Substitutions in a minibinder against a cyclic-phosphate processing receiver domain

A tyrosine on a strand near the end of the target chain is the most distinctive residue of this binding site, offering both a broad aromatic ring and a hydroxyl group. The target is a cyclic-phosphate processing receiver domain-containing protein, and the binder is a 66-residue minibinder that meets it with two helices. All structures and binding outcomes here are computed from modelled complexes, not measured.

Target sequence: MLCIGRIFKLERESKMNVYMDDQRSCPFGYVSATTVECALQMVRNYDVNILSLDFNMGWRAKNGLDFVEAFCTEGLYVNEIHLHTNDVIGMHKMKQRMDKGKEEGEINPHLVVKYVGS

Starting binder: NMSPKEKREEELKLKRRNTRYLANQAKRKIAKESSKGKTKKLKAILKSLQEEVKGVERQMAEVAAQ

Folding the sequences together gives this model.
């Protein structure tokens, strides 16, 4: 086990799950990003496995569509995106932007997106 | 370990599930919405999503026939 544990640690990818929400408590096993800017920095600087996104991020703040716009234009990568918003109009806008990003080759055309609600 | 066909089929199933989910959420919001303007927007979104579901189902049939 010691030898295997050492090899496992050296080869283990450190991946994190990010929960972008300005108000809700993040689920167990997630790191909280309370702003779009915070979530963007996490995705830019770390290997992110699941990125769970809200749409409404607070009064006069950048929202989930602003995040998706930057995600697409910068060609960022995560394994999966979950949309956990209850805002149907906002969710539809985020969906449309990601569909465009996949079609135009800005982001992985096989990016897994799941609509989970809140 | 998934073939290209199997991967495409799984992608289409997820797209159908997601599109149906959003359409169902739109239906629920329409039933409770009092604003005429927001209701009109939600109905347009619902119609677009329902058309997309039909398109996805056509693509699934095409892939299944391969």
């Amino acid at each position: 086990m010691l030898c295997i544990g050492r090899i496992f640690k050296l080869e283990r990818e450190s991946k994190m799950n990010v929960y972008m929400d300005d108000q809700r408590s993040c689920p167990f096993g997630y790191v909280s990003a309370t702003t779009v800017e915070c979530a963007l920095q996490m995705v830019r600087n770390y290997d992110v496995n699941i990125l769970s996104l809200d749409f409404n991020m607070g009064w006069r703040a950048k929202n989930g569509l602003d995040f998706v716009e930057a995600f697409c234009t910068e060609g960022l990568y995560v394994n999966e995106i979950h949309l956990h918003t209850n805002d149907v109009i906002g969710m539809h806008k985020m969906k449309q932007r990601m569909d465009k990003g996949k079609e135009e080759g800005e982001i992985n055309p096989h990016l897994v997106v799941k609509y989970v609600g809140s | 370990n998934m073939s290209p066909k199997e991967k495409r089929e799984e992608e289409l199933k997820l797209k159908r599930r997601n599109t149906r989910y959003l359409a169902n959420q739109a239906k629920r919001k329409i039933a409770k919405e009092s604003s005429k303007g927001k209701t009109k927007k939600l109905k347009a979104i619902l119609k677009s999503l329902q058309e997309e579901v039909k398109g996805v189902e056509r693509q699934m049939a095409e892939v299944a026939a391969q």

That tyrosine is Y115, on the same target strand as V113 and K114. Nearby, a helical surface presents V88, I89, M91, H92, K95 and D99. In the starting design, the binder's first helix runs from target H110 past Y115 to V88, while its second lies along I89, H92 and K95. Throughout, residues numbered above 66 are the target's, and the rest are the binder's.

Step 1 is Y21N, in the first helix. The binder bearing it is predicted to stick to the target far better than the starting design. Y21 rests against target Y115, whereas the smaller asparagine only grazes it. Around it, Q25 gains a hydrogen bond to the Y115 backbone as N18 loses one, L14 reaches V112, N18 meets K114, and L22 leaves V88 and H92. Removing the bulky ring may let the helix settle more comfortably along the strand. This variant becomes the current lead.

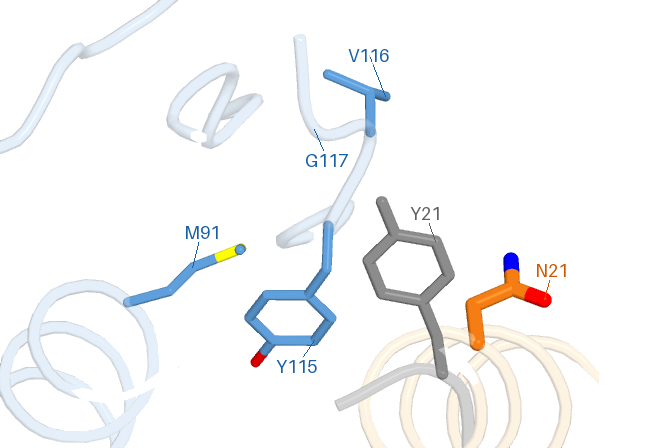
Y21N beside target M91, Y115, V116 and G117, with the old side chain in gray, the new one in orange and target residues in blue. These views use one predicted model apiece and draw its polar contacts as dashes; only those that persist from model to model count as bonds in the text.

Step 2 is N18T/E33T/E52M. For this variant, predicted affinity declines sharply. In the current lead, N18 hydrogen-bonds to the backbone of target V113 and touches K114 and Y115, while E52, in the second helix, forms a salt bridge with K95. E33 sits in a loop without lasting target contact. The variant cannot be placed reliably on the target. Losing the two polar links is a plausible cause, but no single substitution can be blamed.

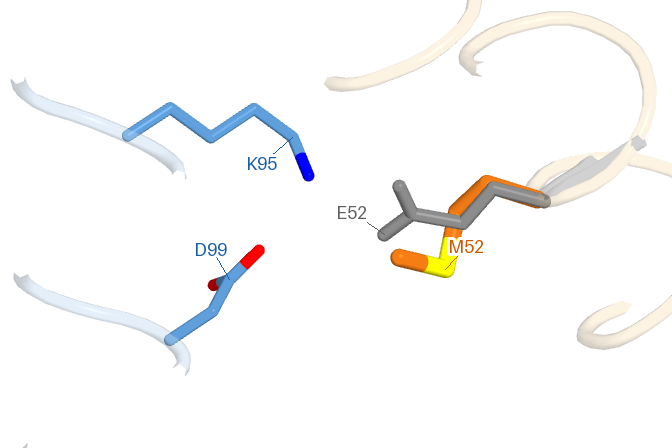
E52M near target K95 and D99, with the variant overlaid on the earlier design's pose.

Step 3, L22F, is predicted to leave a far poorer binder than the current lead. L22 sits in the first helix against target M91 and Y115. Phenylalanine is also hydrophobic, but larger and more rigid, and it may not be accommodated in this particular sequence. The modelled complex is too uncertain to show where the ring goes.

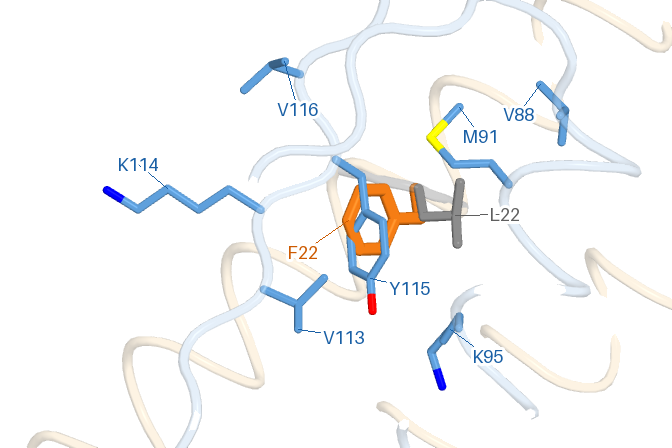
L22F overlaid on the earlier design's pose, among target residues including M91, K95 and Y115.

Step 4 introduces Q25I into the first helix, and it roughly preserves modelled binding. Glutamine's hydrogen bond to the target Y115 backbone gives way to nonpolar contact with M91 and Y115, while L42 loses touch with I89. The gains and losses appear to cancel, and the substitution is not carried forward here.

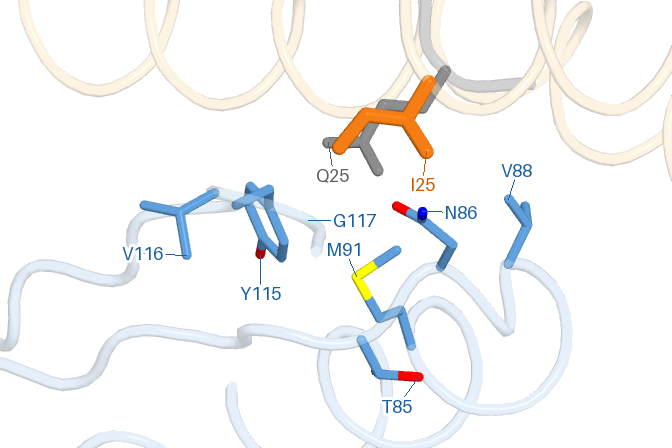
Q25I with target V88, M91, Y115 and V116 among the surrounding residues.

Step 5 is L22H, whose computed affinity is far lower than that of the current lead. No dependable bound arrangement emerges. Histidine puts a polar ring where leucine meets target M91 and Y115, and burying its nitrogens without hydrogen-bond partners could be costly. Leucine stays.

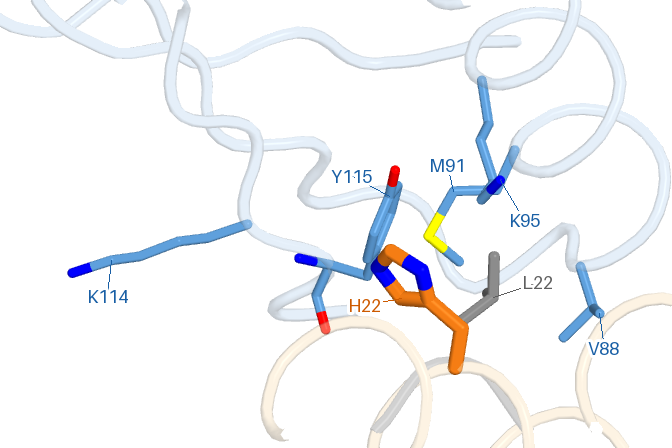
L22H superimposed on the earlier design's pose, near target M91, K95 and Y115.

Step 6 is R17E/L22F/K29A, all in the first helix. The binder carrying these is predicted to hold the target better than the current lead. F22 keeps leucine's contacts with target M91 and Y115 and adds L83, K95, V113 and K114. A29 rests on V88, replacing lysine's hydrogen bond to the N86 backbone, and position 17 has no stable contact before or after. Meanwhile N18 loses its hydrogen bond to V113, and Q25 switches from the backbone of Y115 to its side chain.

All three substitutions are carried forward. Since L22F alone fares badly in step 3, its effect evidently depends on R17E, K29A or both. Shortening residue 29 might let the helix shift to admit the ring, but the two companions are not tested separately.

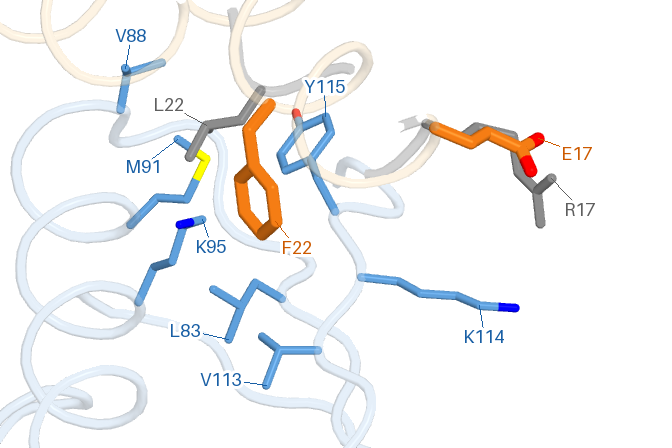
L22F and R17E, with target residues including L83, M91, K95 and Y115.

Step 7 is I45T, in the second helix, and predicted affinity falls steeply. I45 lies against target I89 and H92, whereas threonine keeps only H92. K38 also loses I89, although L42 picks it up. A smaller, more polar side chain probably covers this hydrophobic patch poorly, and isoleucine is retained.

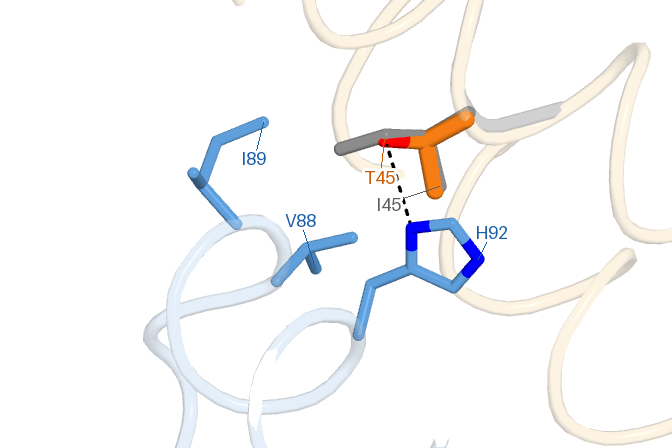
I45T facing target V88, I89 and H92.

Step 8, L14Y/N18L/A29I, is expected to make a much poorer binder than the current lead. Along the first helix, Y14 touches target V112 as leucine does, L18 makes firmer contact with V112 and K114, and I29 extends beyond V88 to N86 and Y115. However, the hydrogen bonds from E11 to H110 and from Q25 to Y115 disappear, with Q25 turning to the V116 backbone. The added bulk may displace the helix, so more hydrophobic contact need not mean a better fit.

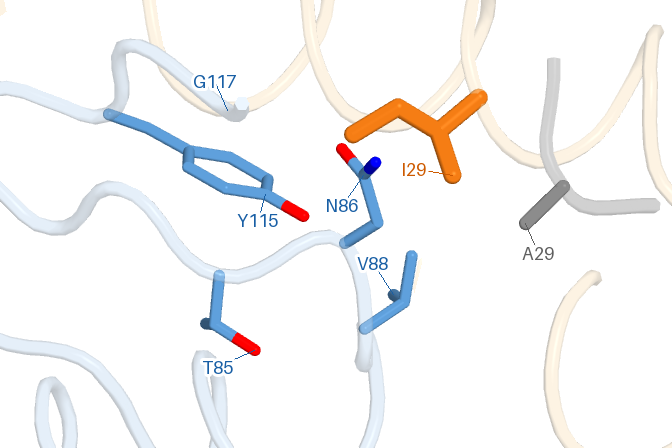
A29I near target N86, V88 and Y115.

Step 9 puts Q25I into the current lead, and it tightens predicted binding. Glutamine touches target V88 and hydrogen-bonds to Y115, while isoleucine nestles against M91, Y115 and V116. N18 recovers its bond to the V113 backbone and its contact with Y115, and F22 trades L83, V113 and K114 for H92. Q25I is kept. The same substitution is neutral in step 4, so the changes from step 6 seem to matter, perhaps because F22 and I25 fit together over M91 and Y115.

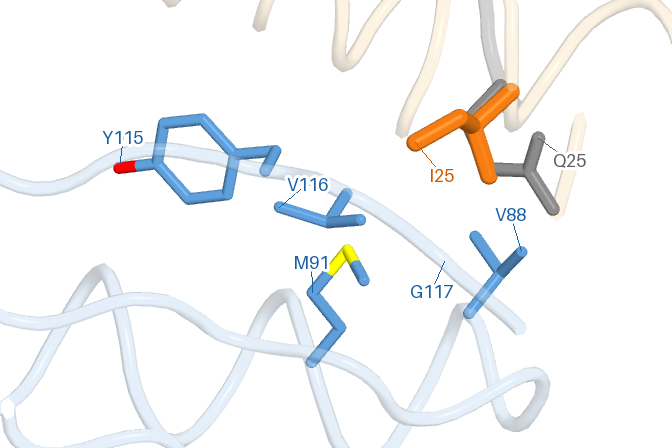
Q25I alongside target M91, Y115 and V116.

Step 10 is N21Y/I25R/S48E, and its modelled affinity is much lower than the current lead's. Y21 regains close contact with target Y115, touches V116 and bonds to the G117 backbone. R25 replaces isoleucine's nonpolar contacts with hydrogen bonds to the T85 and V116 backbones, and E48, in the second helix, bonds to H92 and Q96 where serine only brushes H92. Yet E11 leaves H110 and L14 leaves V112. New hydrogen bonds compete with water and may not repay those losses. The result agrees with step 1, though it does not isolate the tyrosine.

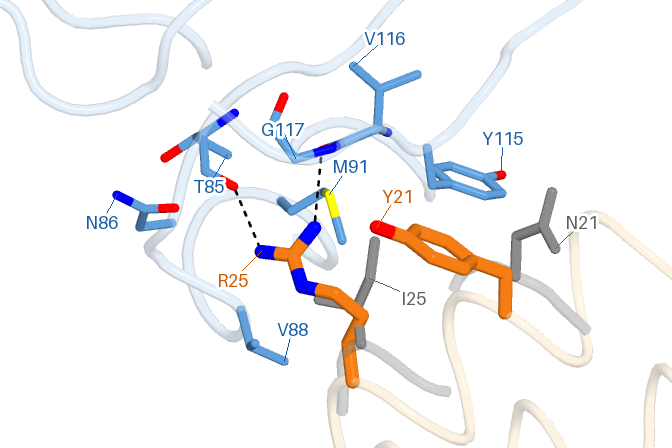
I25R and N21Y, with target T85, Y115, V116 and G117 among the residues drawn.

Step 11 is A29G. The resulting binder is predicted to stick less well than the current lead. Alanine makes only glancing contact with target V88, glycine makes none that persists, and E11 no longer lies against H110. These changes are small, so part of the cost may come from glycine's flexibility, which tends to destabilize helices.

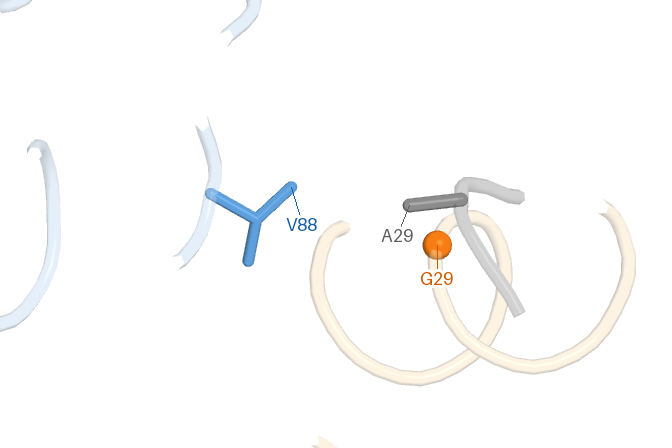
A29G next to target V88.

Step 12 is L42I/S48D/E52R, in the second helix, and computed affinity declines. I42 adds target I89 to leucine's V88 contact, but neither D48 nor R52 engages the target steadily. The salt bridge to K95 is gone, and in the first helix E11 and L14 lose their partners. Replacing an acid with a base beside K95 is a reasonable suspect, even though it removes a like-charge pairing with D99. The current lead stands.

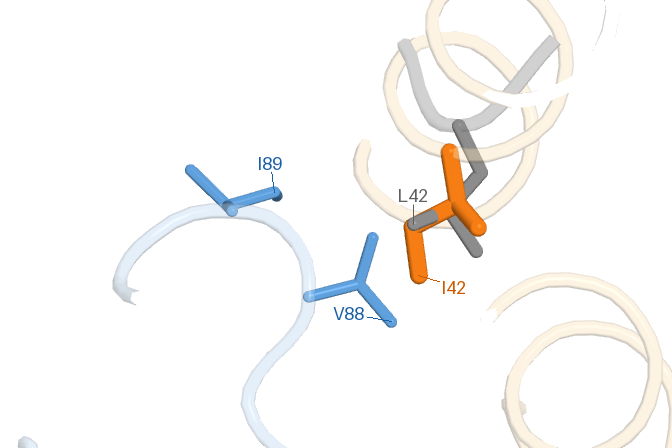
L42I beside target V88 and I89.

Step 13, N21G/K38Q/L42K, is predicted to give a far weaker binder. G21 gives up asparagine's light touch on target Y115, Q38 scarcely reaches the I89 that lysine leans on, and K42 loses leucine's contact with V88. N18 also loses its bond to V113. Uncovering the hydrophobic V88 and I89 pair and placing glycine in a helix could both contribute.

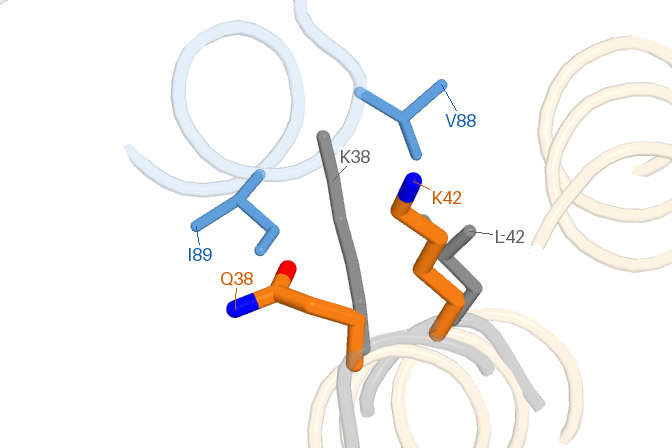
L42K and K38Q opposite target V88 and I89.

Step 14 introduces I45R, which greatly loosens modelled binding. In the current lead, I45 spans target V88, I89 and H92. The arginine variant has no trustworthy docked position, so its contacts are unknown, but a long, charged side chain seems ill suited to this largely nonpolar spot.

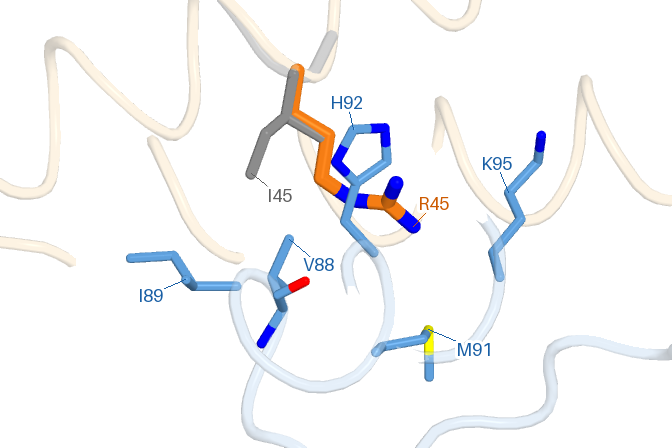
I45R laid over the earlier design's pose, near target V88, I89 and H92.

Step 15 is K41E, whose predicted affinity is about the same as the current lead's. Both side chains lean on target I89 from the second helix. Tolerance of a charge reversal suggests that the contact uses the hydrocarbon stem they share. The lead keeps K41.

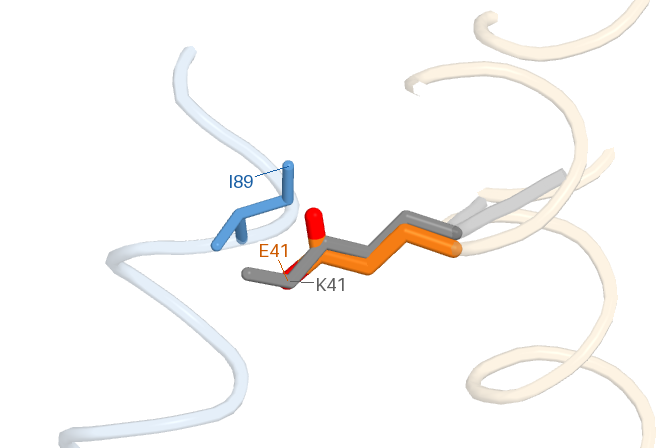
K41E beside target I89.

Step 16 is K38V/K41V/I45S, and this binder is expected to stick far worse than the current lead. V41 maintains contact with target I89, but V38 hardly reaches it. S45 touches and hydrogen-bonds to H92 while giving up V88 and I89, and the first helix loses some contact with H110, V112 and Y115. Steps 7 and 14 make position 45 the likeliest cause, although the valines may share the cost.

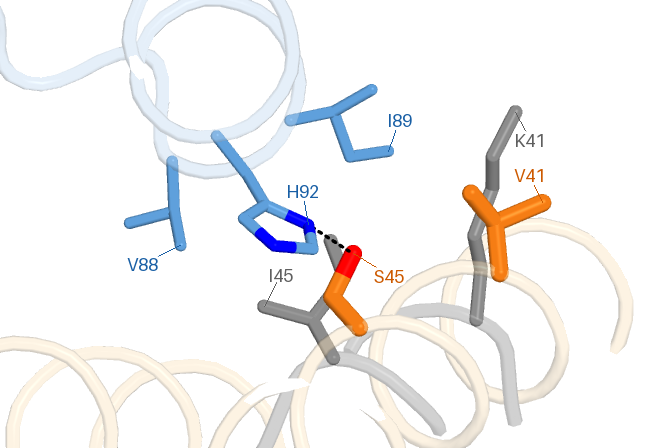
I45S and K41V with target V88, I89 and H92.

The best design overall is the lead from step 9, which carries R17E/Y21N/L22F/Q25I/K29A. It is predicted to bind far better than the start, and its interface is modelled with confidence.

Final binder: NMSPKEKREEELKLKRENTRNFANIAKRAIAKESSKGKTKKLKAILKSLQEEVKGVERQMAEVAAQ

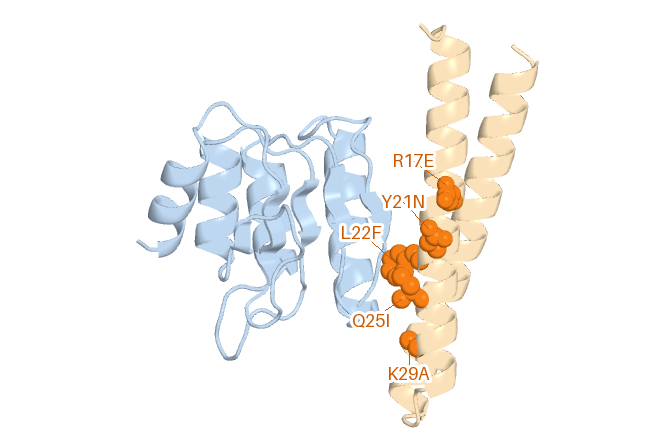
The whole final complex, with the target in pale blue, the binder in pale orange and side chains that differ from the start as orange spheres.

The predictions favor a hydrophobic center with polar links at its edges. On the first helix, F22 and I25 cover target M91 and Y115, though the phenylalanine is favored only in the company of E17 and A29. Position 21 does better with asparagine than tyrosine, and position 29 with alanine than glycine. Toward the start of that helix, the best design keeps N18 bonded to the V113 backbone, L14 on V112 and E11 bonded to H110, although none is tested alone.

On the second helix, the predictions favor isoleucine at 45 against target V88, I89 and H92, supported by L42 and K38, with L49 and an acidic residue at 52 meeting K95. Position 41 accepts either charge. They argue against polar or charged residues at 45, histidine at 22, glycine in the first helix, and added bulk or hydrogen bonds that come at the expense of existing contacts.